Replacements in an antibody Fv against methylphosphotriester-DNA alkyltransferase

Our target is methylphosphotriester-DNA alkyltransferase from Bacillales, or possibly one domain of it: MNVEFFQSIQEVEAAGYRACKRCQPEIECSPQTQLIQQVTSFIINAYKQKVTLQDMADHVGISPFYLERLFKQVKAETPRAYLEKIRIDKAAHLLKHTDYTSLEICYEAGFQSPSNFYKVFRRLKNCSPTEYRNL

Our starting antibody Fv is: VH: EVQLQQSGPELVKPGASVKISCKTSGYTFTLYSIYWVKQSLGKSLEWIGGNDLLLGDTTYKQFFKGKATLTVDKSSSTAYMELRSLTSEDSAVYYCARDLRIGLSAMAFWGQGTSVTVSS VL: DIVMTQSQKFMSTSVGDRVSVTCKSSQNIYRNLAWYQQKPGQSPKALIYSASNRASGVPDHFTGSGSGTDFTLTISNVQSADLAEYFCQQYYSEVFTFGGGTKLEIK

Every effect described here rests on a model's assessment of a predicted interface, so structures and outcomes alike are computed, not measured.

We begin with G103I in the heavy chain (HC) and Y30F in the light chain (LC), numbering each chain sequentially. Predicted affinity goes down. In the parent, meaning our best design so far, HC G103 in CDR-H3 makes a backbone-to-backbone hydrogen bond with target S63, and LC Y30 in CDR-L1 rests against target Q54. The variant has no reliable pose. A branched side chain may not fit where glycine comes so close, but we cannot separate the two replacements.

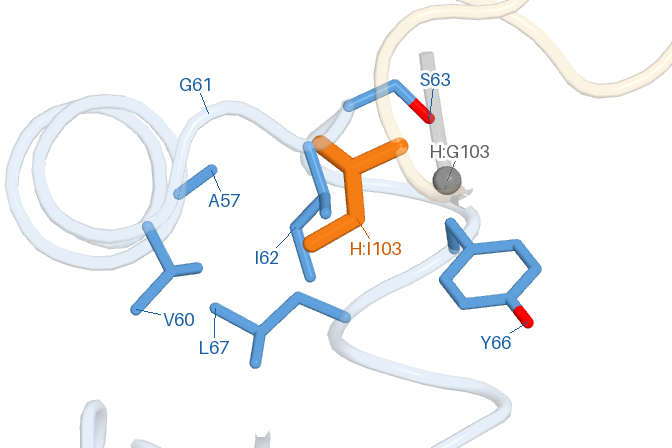
HC G103I is overlaid on the parent's pose near target G61, I62, S63 and Y66, with the old side chain gray, the new one orange and the target blue. The close-ups each come from a single predicted structure, whose polar contacts are dashed; the text goes by what most predictions agree on, which may be fewer bonds.

Next come HC L55R and LC Y92G, which together destabilize the modelled complex. HC L55 in CDR-H2 lies against target Y66 and R69, with a backbone hydrogen bond to Q73, while LC Y92 in CDR-L3 covers target P64. The model cannot place this variant with confidence. Plausibly, arginine is unwelcome beside the positive target R69, and glycine leaves the proline uncovered.

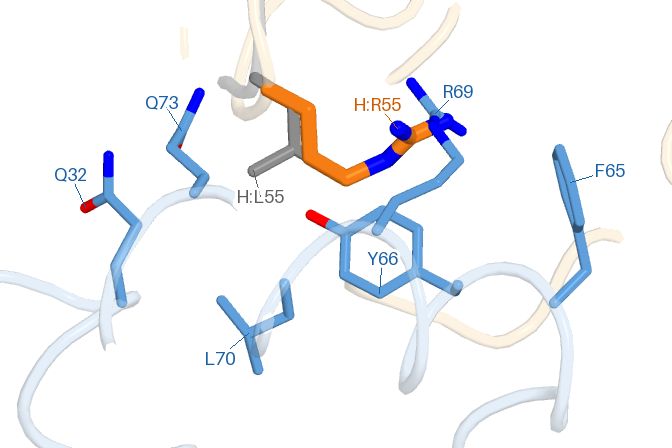
HC L55R is overlaid on the parent's pose near target Y66, R69, L70 and Q73.

So here's the deal with HC L31N plus LC E94A: this design is predicted to bind worse. In the parent, HC L31 in CDR-H1 grazes target P31, and LC E94 in CDR-L3 leans on target F65. With no trustworthy new pose, the contacts cannot tell us which replacement is responsible.

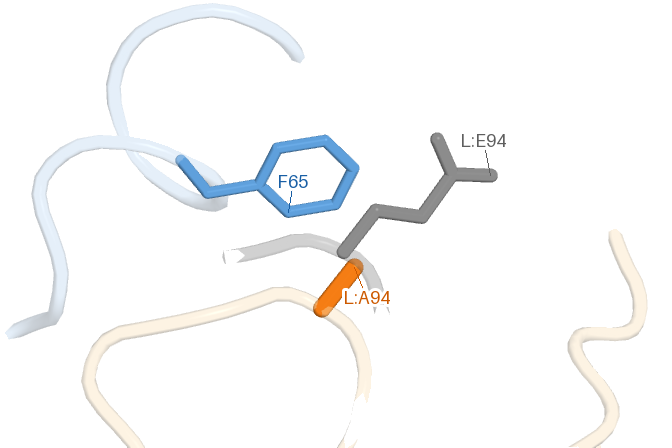
LC E94A is shown beside target F65.

With HC L54H and HC D57Q in place, the target is expected to be engaged less well than by the parent. Both sit in CDR-H2, where HC L54 packs against target P31 and Q32 and HC D57 forms a salt bridge with target R69. The new pose is uncertain, but a more polar packing surface and a lost negative charge could each be costly.

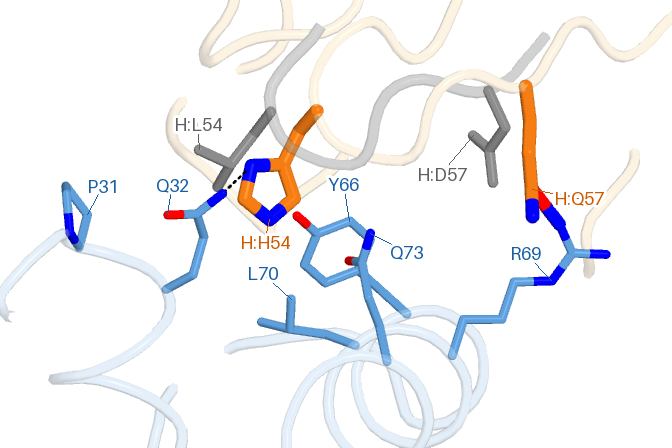
HC L54H and HC D57Q appear with target P31, Q32, R69 and Q73.

If we apply HC D52F and LC S93D, predicted binding goes up, and this becomes the parent. HC 52, in CDR-H2, trades a salt bridge with target R69 for packing against F65 and Y66. LC 93, in CDR-L3, goes from no steady contact to brushing target F65. The pose shifts, bringing HC L55 onto target L70, LC F96 onto target F65, and LC E94 into a salt bridge with target R69. The aromatic patch may prefer a nonpolar neighbor, though neither replacement is tested alone.

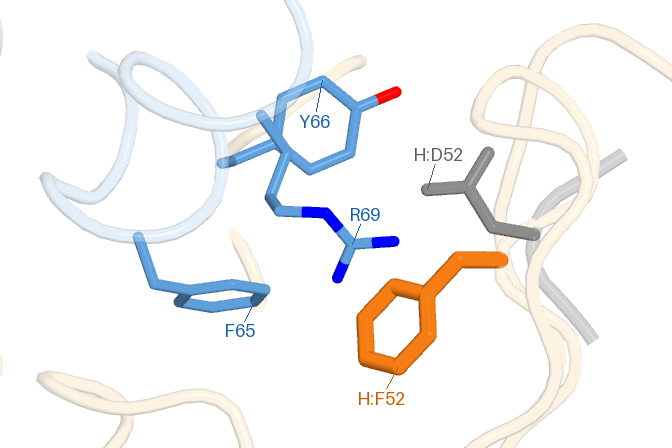
HC D52F is shown with target F65, Y66 and R69.

For HC D57P with LC Y92R, predicted affinity is sharply down. These replace the aspartate paired with target R69 and the ring lying on target P64, and no dependable pose emerges. Proline may also distort CDR-H2, while arginine is probably a poor substitute for an aromatic face.

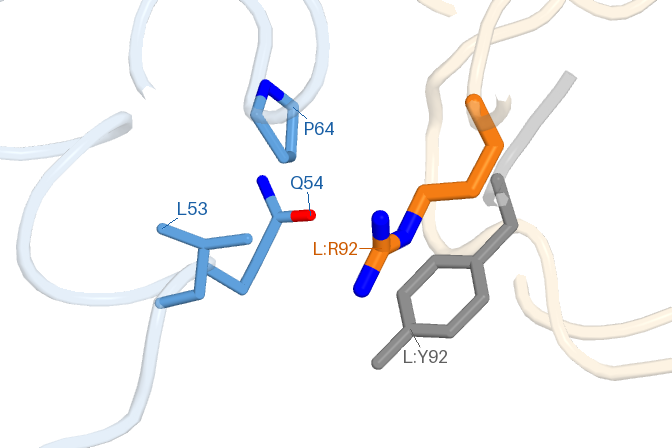
LC Y92R appears near target L53, Q54 and P64.

The outcome of HC F52L with LC E94A is a more stable predicted complex, so we keep both. HC L52 only skims target F65 and R69. LC A94 still packs against target F65 but cannot form the salt bridge. Meanwhile, HC S105 gains contact with target F65, and HC L55 loses its packing on target R69. These contacts do not readily explain the gain. Notice that LC E94A also belonged to an earlier, losing pair, so a pair's result is no verdict on either member.

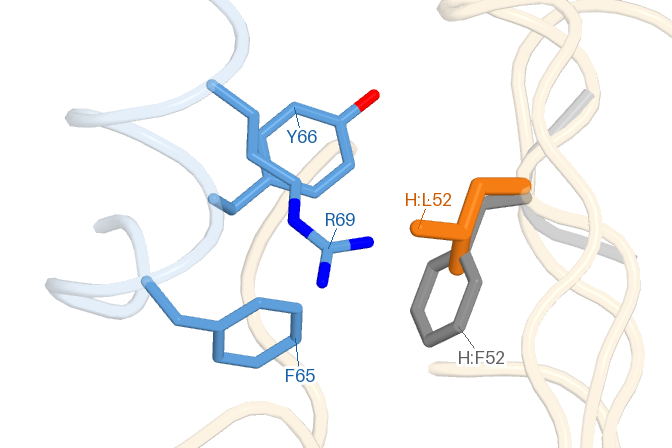
HC F52L is shown with target F65, Y66 and R69.

Here's the story with LC Y30W: it is predicted to bind about the same, and the parent stays. Tryptophan rests against target Q54 just as tyrosine does, so the larger ring seems to find nothing extra.

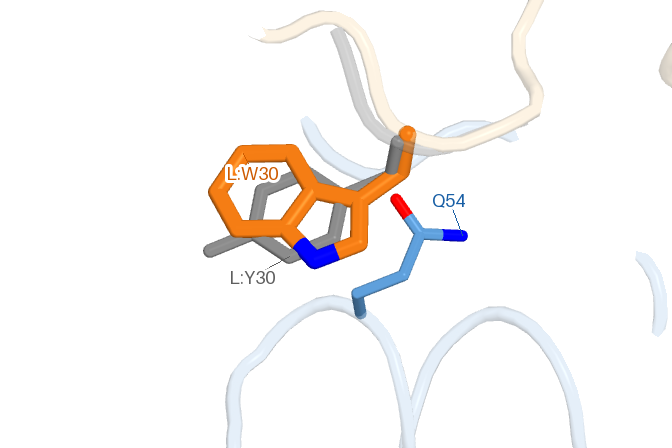
LC Y30W appears beside target Q54.

With LC F96L in place, the modelled hold on the target is weaker than the parent's. This CDR-L3 phenylalanine packs against target F65, whereas leucine makes no steady contact. HC L31 picks up target E13 and HC L55 regains target R69, but apparently that does not make up for the lost contact between rings.

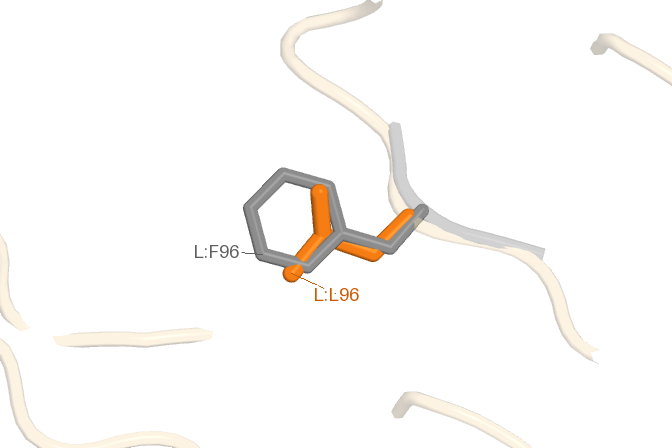
LC F96L is shown with the parent overlaid on the new pose and no target residue near enough to draw.

If we combine LC Y30F with LC Y91M, computed binding falls steeply. In the parent, LC Y30 meets target Q54, while LC Y91 in CDR-L3 only brushes target S63 and F65. The variant cannot be placed reliably. LC Y91 might support the surrounding loops, but LC Y30F has now appeared in two losing pairs, so the missing hydroxyl could matter too.

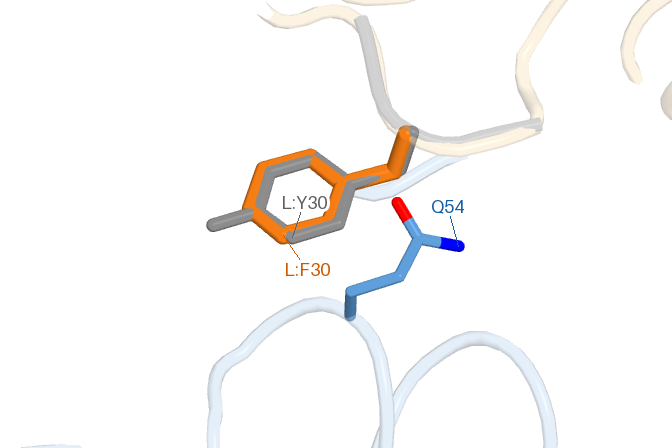
LC Y30F is overlaid on the parent's pose beside target Q54.

Now take HC S33A with LC Y91S, where predicted affinity is down. HC 33, in CDR-H1, loses its faint contact with target Y66, while LC S91 still grazes target S63 and F65. HC L55 regains target R69, but HC G103 loses a hydrogen bond to target S63 and HC S105 comes off target F65. That would fit LC Y91 bracing CDR-H3, although the pair leaves it unproven.

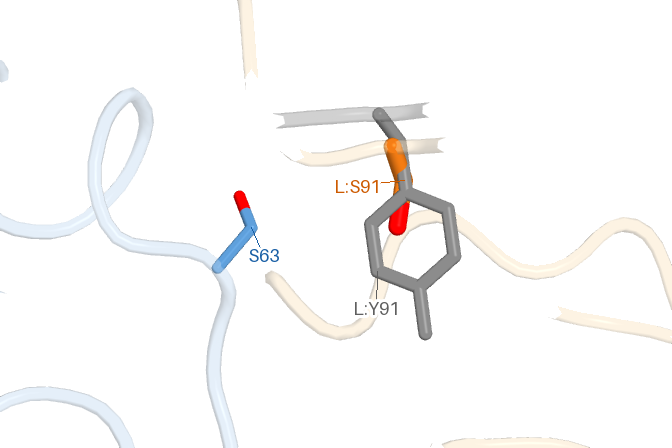
LC Y91S is shown near target S63.

The outcome of HC S105I alone is a less stable modelled complex. This CDR-H3 serine hydrogen bonds through its backbone to target S63 and touches F65. Isoleucine simply packs against target S63, and HC G103 also loses a hydrogen bond to that residue. The added bulk probably disturbs the loop's close fit.

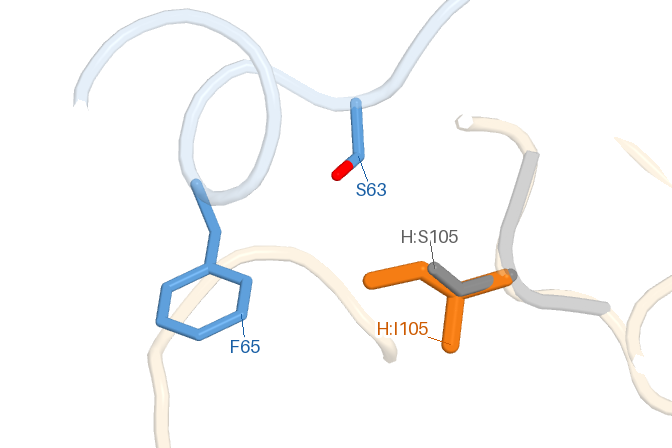
HC S105I appears with target S63 and F65, with the parent overlaid on the new pose.

So what about LC N32L? It is predicted to bind far worse. The CDR-L1 asparagine hydrogen bonds to target Q54 and packs against P64, whereas leucine, with no polar side-chain group, settles on target S63. The pose shifts, HC G103 loses its hydrogen bonds to target S63, and HC S105 leaves target F65. Despite added packing by HC L55 and HC I102, we seem to have removed an anchor that positions both chains.

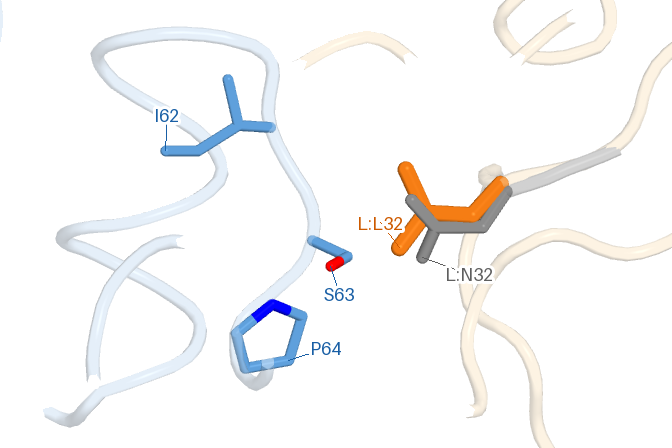
LC N32L appears with target I62, S63 and P64, with the parent overlaid on the new pose.

With LC Y92L in place, predicted engagement is poorer than the parent's. Leucine retains the packing on target P64 and adds a backbone hydrogen bond with F65, while HC L31 and HC L54 gain contacts with target E13 and P31, respectively. The contacts therefore do not explain the loss. Perhaps a flat ring suits proline better, which would also fit the glycine and arginine designs.

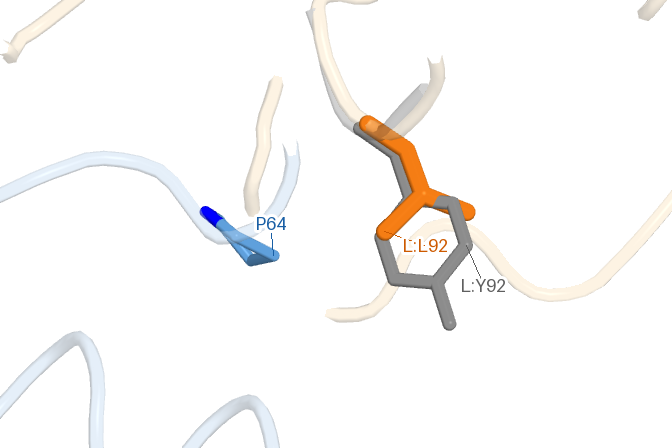
LC Y92L appears beside target P64, with the parent overlaid on the new pose.

If LC V95P is applied, expected binding goes up, and we carry it forward. Neither residue makes steady contact with the target. Elsewhere, HC L54 gains packing on target P31, HC L55 on target R69 and HC T59 on target F65, which HC S105 lets go. Proline restricts the backbone, so it may hold CDR-L3 in a shape that seats the neighboring CDR-H2 better.

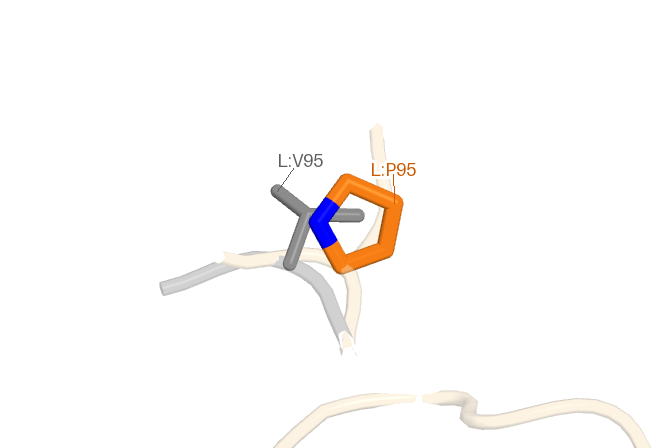
LC V95P is shown with the parent overlaid on the new pose and no target residue within drawing range.

For HC L104Y with HC F109L, both in CDR-H3, predicted affinity is up, giving us a new parent. HC L104 only skims target G61, I62 and S63, while tyrosine packs against I62. HC 109 has no steady contact either way. HC S105 gains a backbone hydrogen bond to target S63 as HC G103 loses one, and HC L52 comes off target F65. The tyrosine is a tempting explanation, but HC F109L could contribute indirectly.

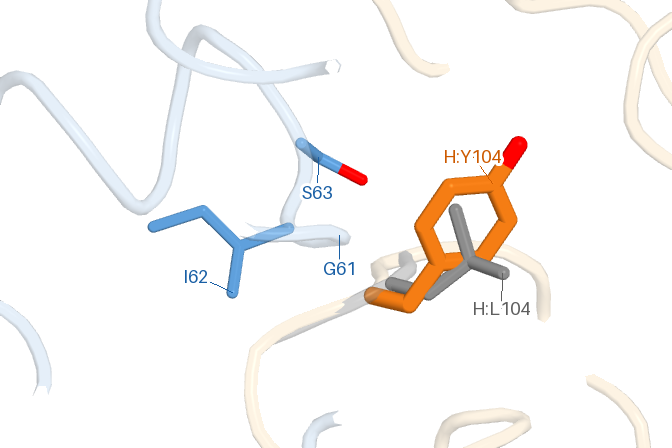
HC L104Y is shown with target G61, I62 and S63.

The outcome of LC F96S is a destabilized complex in the prediction. Serine loses the contact with target F65, HC Y104 leaves target I62, and HC S105 loses its bond to target S63. New contacts from HC L52 to target F65 and from HC D57 to target Q73 apparently do not compensate. As with leucine, the likely cost is the missing ring.

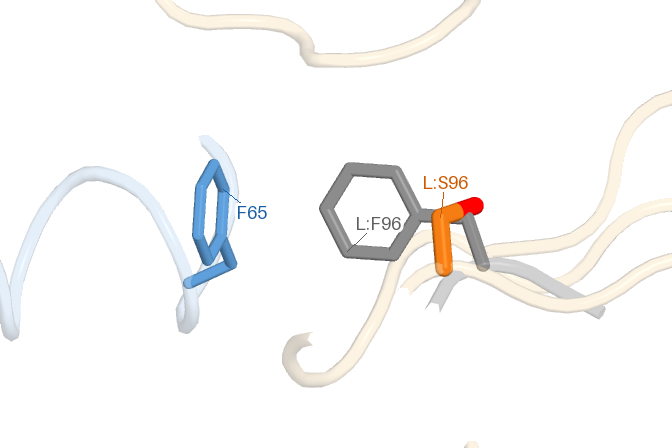
LC F96S appears near target F65.

Our best design, then, carries HC D52L, L104Y and F109L together with LC S93D, E94A and V95P. It is predicted to bind far better than the start, and its interface is modelled with confidence.

Its sequence is: VH: EVQLQQSGPELVKPGASVKISCKTSGYTFTLYSIYWVKQSLGKSLEWIGGNLLLLGDTTYKQFFKGKATLTVDKSSSTAYMELRSLTSEDSAVYYCARDLRIGYSAMALWGQGTSVTVSS VL: DIVMTQSQKFMSTSVGDRVSVTCKSSQNIYRNLAWYQQKPGQSPKALIYSASNRASGVPDHFTGSGSGTDFTLTISNVQSADLAEYFCQQYYDAPFTFGGGTKLEIK

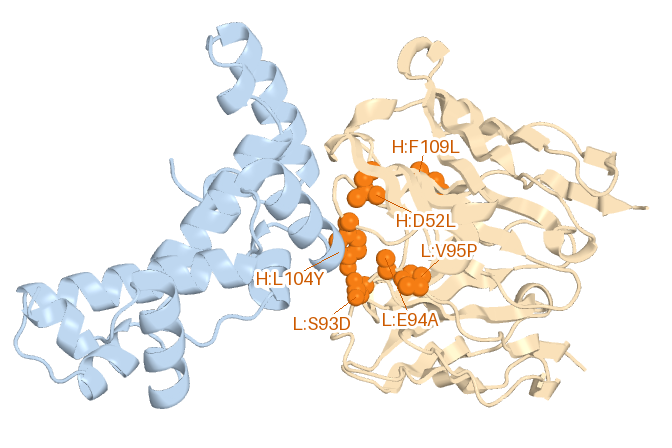
The whole final complex shows the target in pale blue and the binder in pale orange, with side chains that differ from the start as orange spheres.

So what does this target want? Around target F65, Y66, R69 and L70, the predictions favor mostly nonpolar packing: a ring at LC 96, leucines at HC 52 and HC 55, and the smaller LC A94 and HC T59, with HC D57 supplying a negative charge for target R69. HC L54 extends the packing to target P31 and Q32, and HC L31 to target E13 and Y17.

Around target Q54 and P64, they favor a hydrogen-bonding asparagine at LC 32, tyrosine at LC 92, and tyrosine or tryptophan at LC 30. At target S63, they favor small residues, HC G103 and HC S105, whose backbones can come close. Proline is favored at LC 95, and so is tyrosine at HC 104 against target I62, at least alongside HC L109.

The predictions argue against adding bulk beside target S63, making LC 32 nonpolar, or removing the rings at LC 92 and LC 96. On the weaker evidence of paired replacements, they also favor leaving HC D57 and LC Y91 as they are.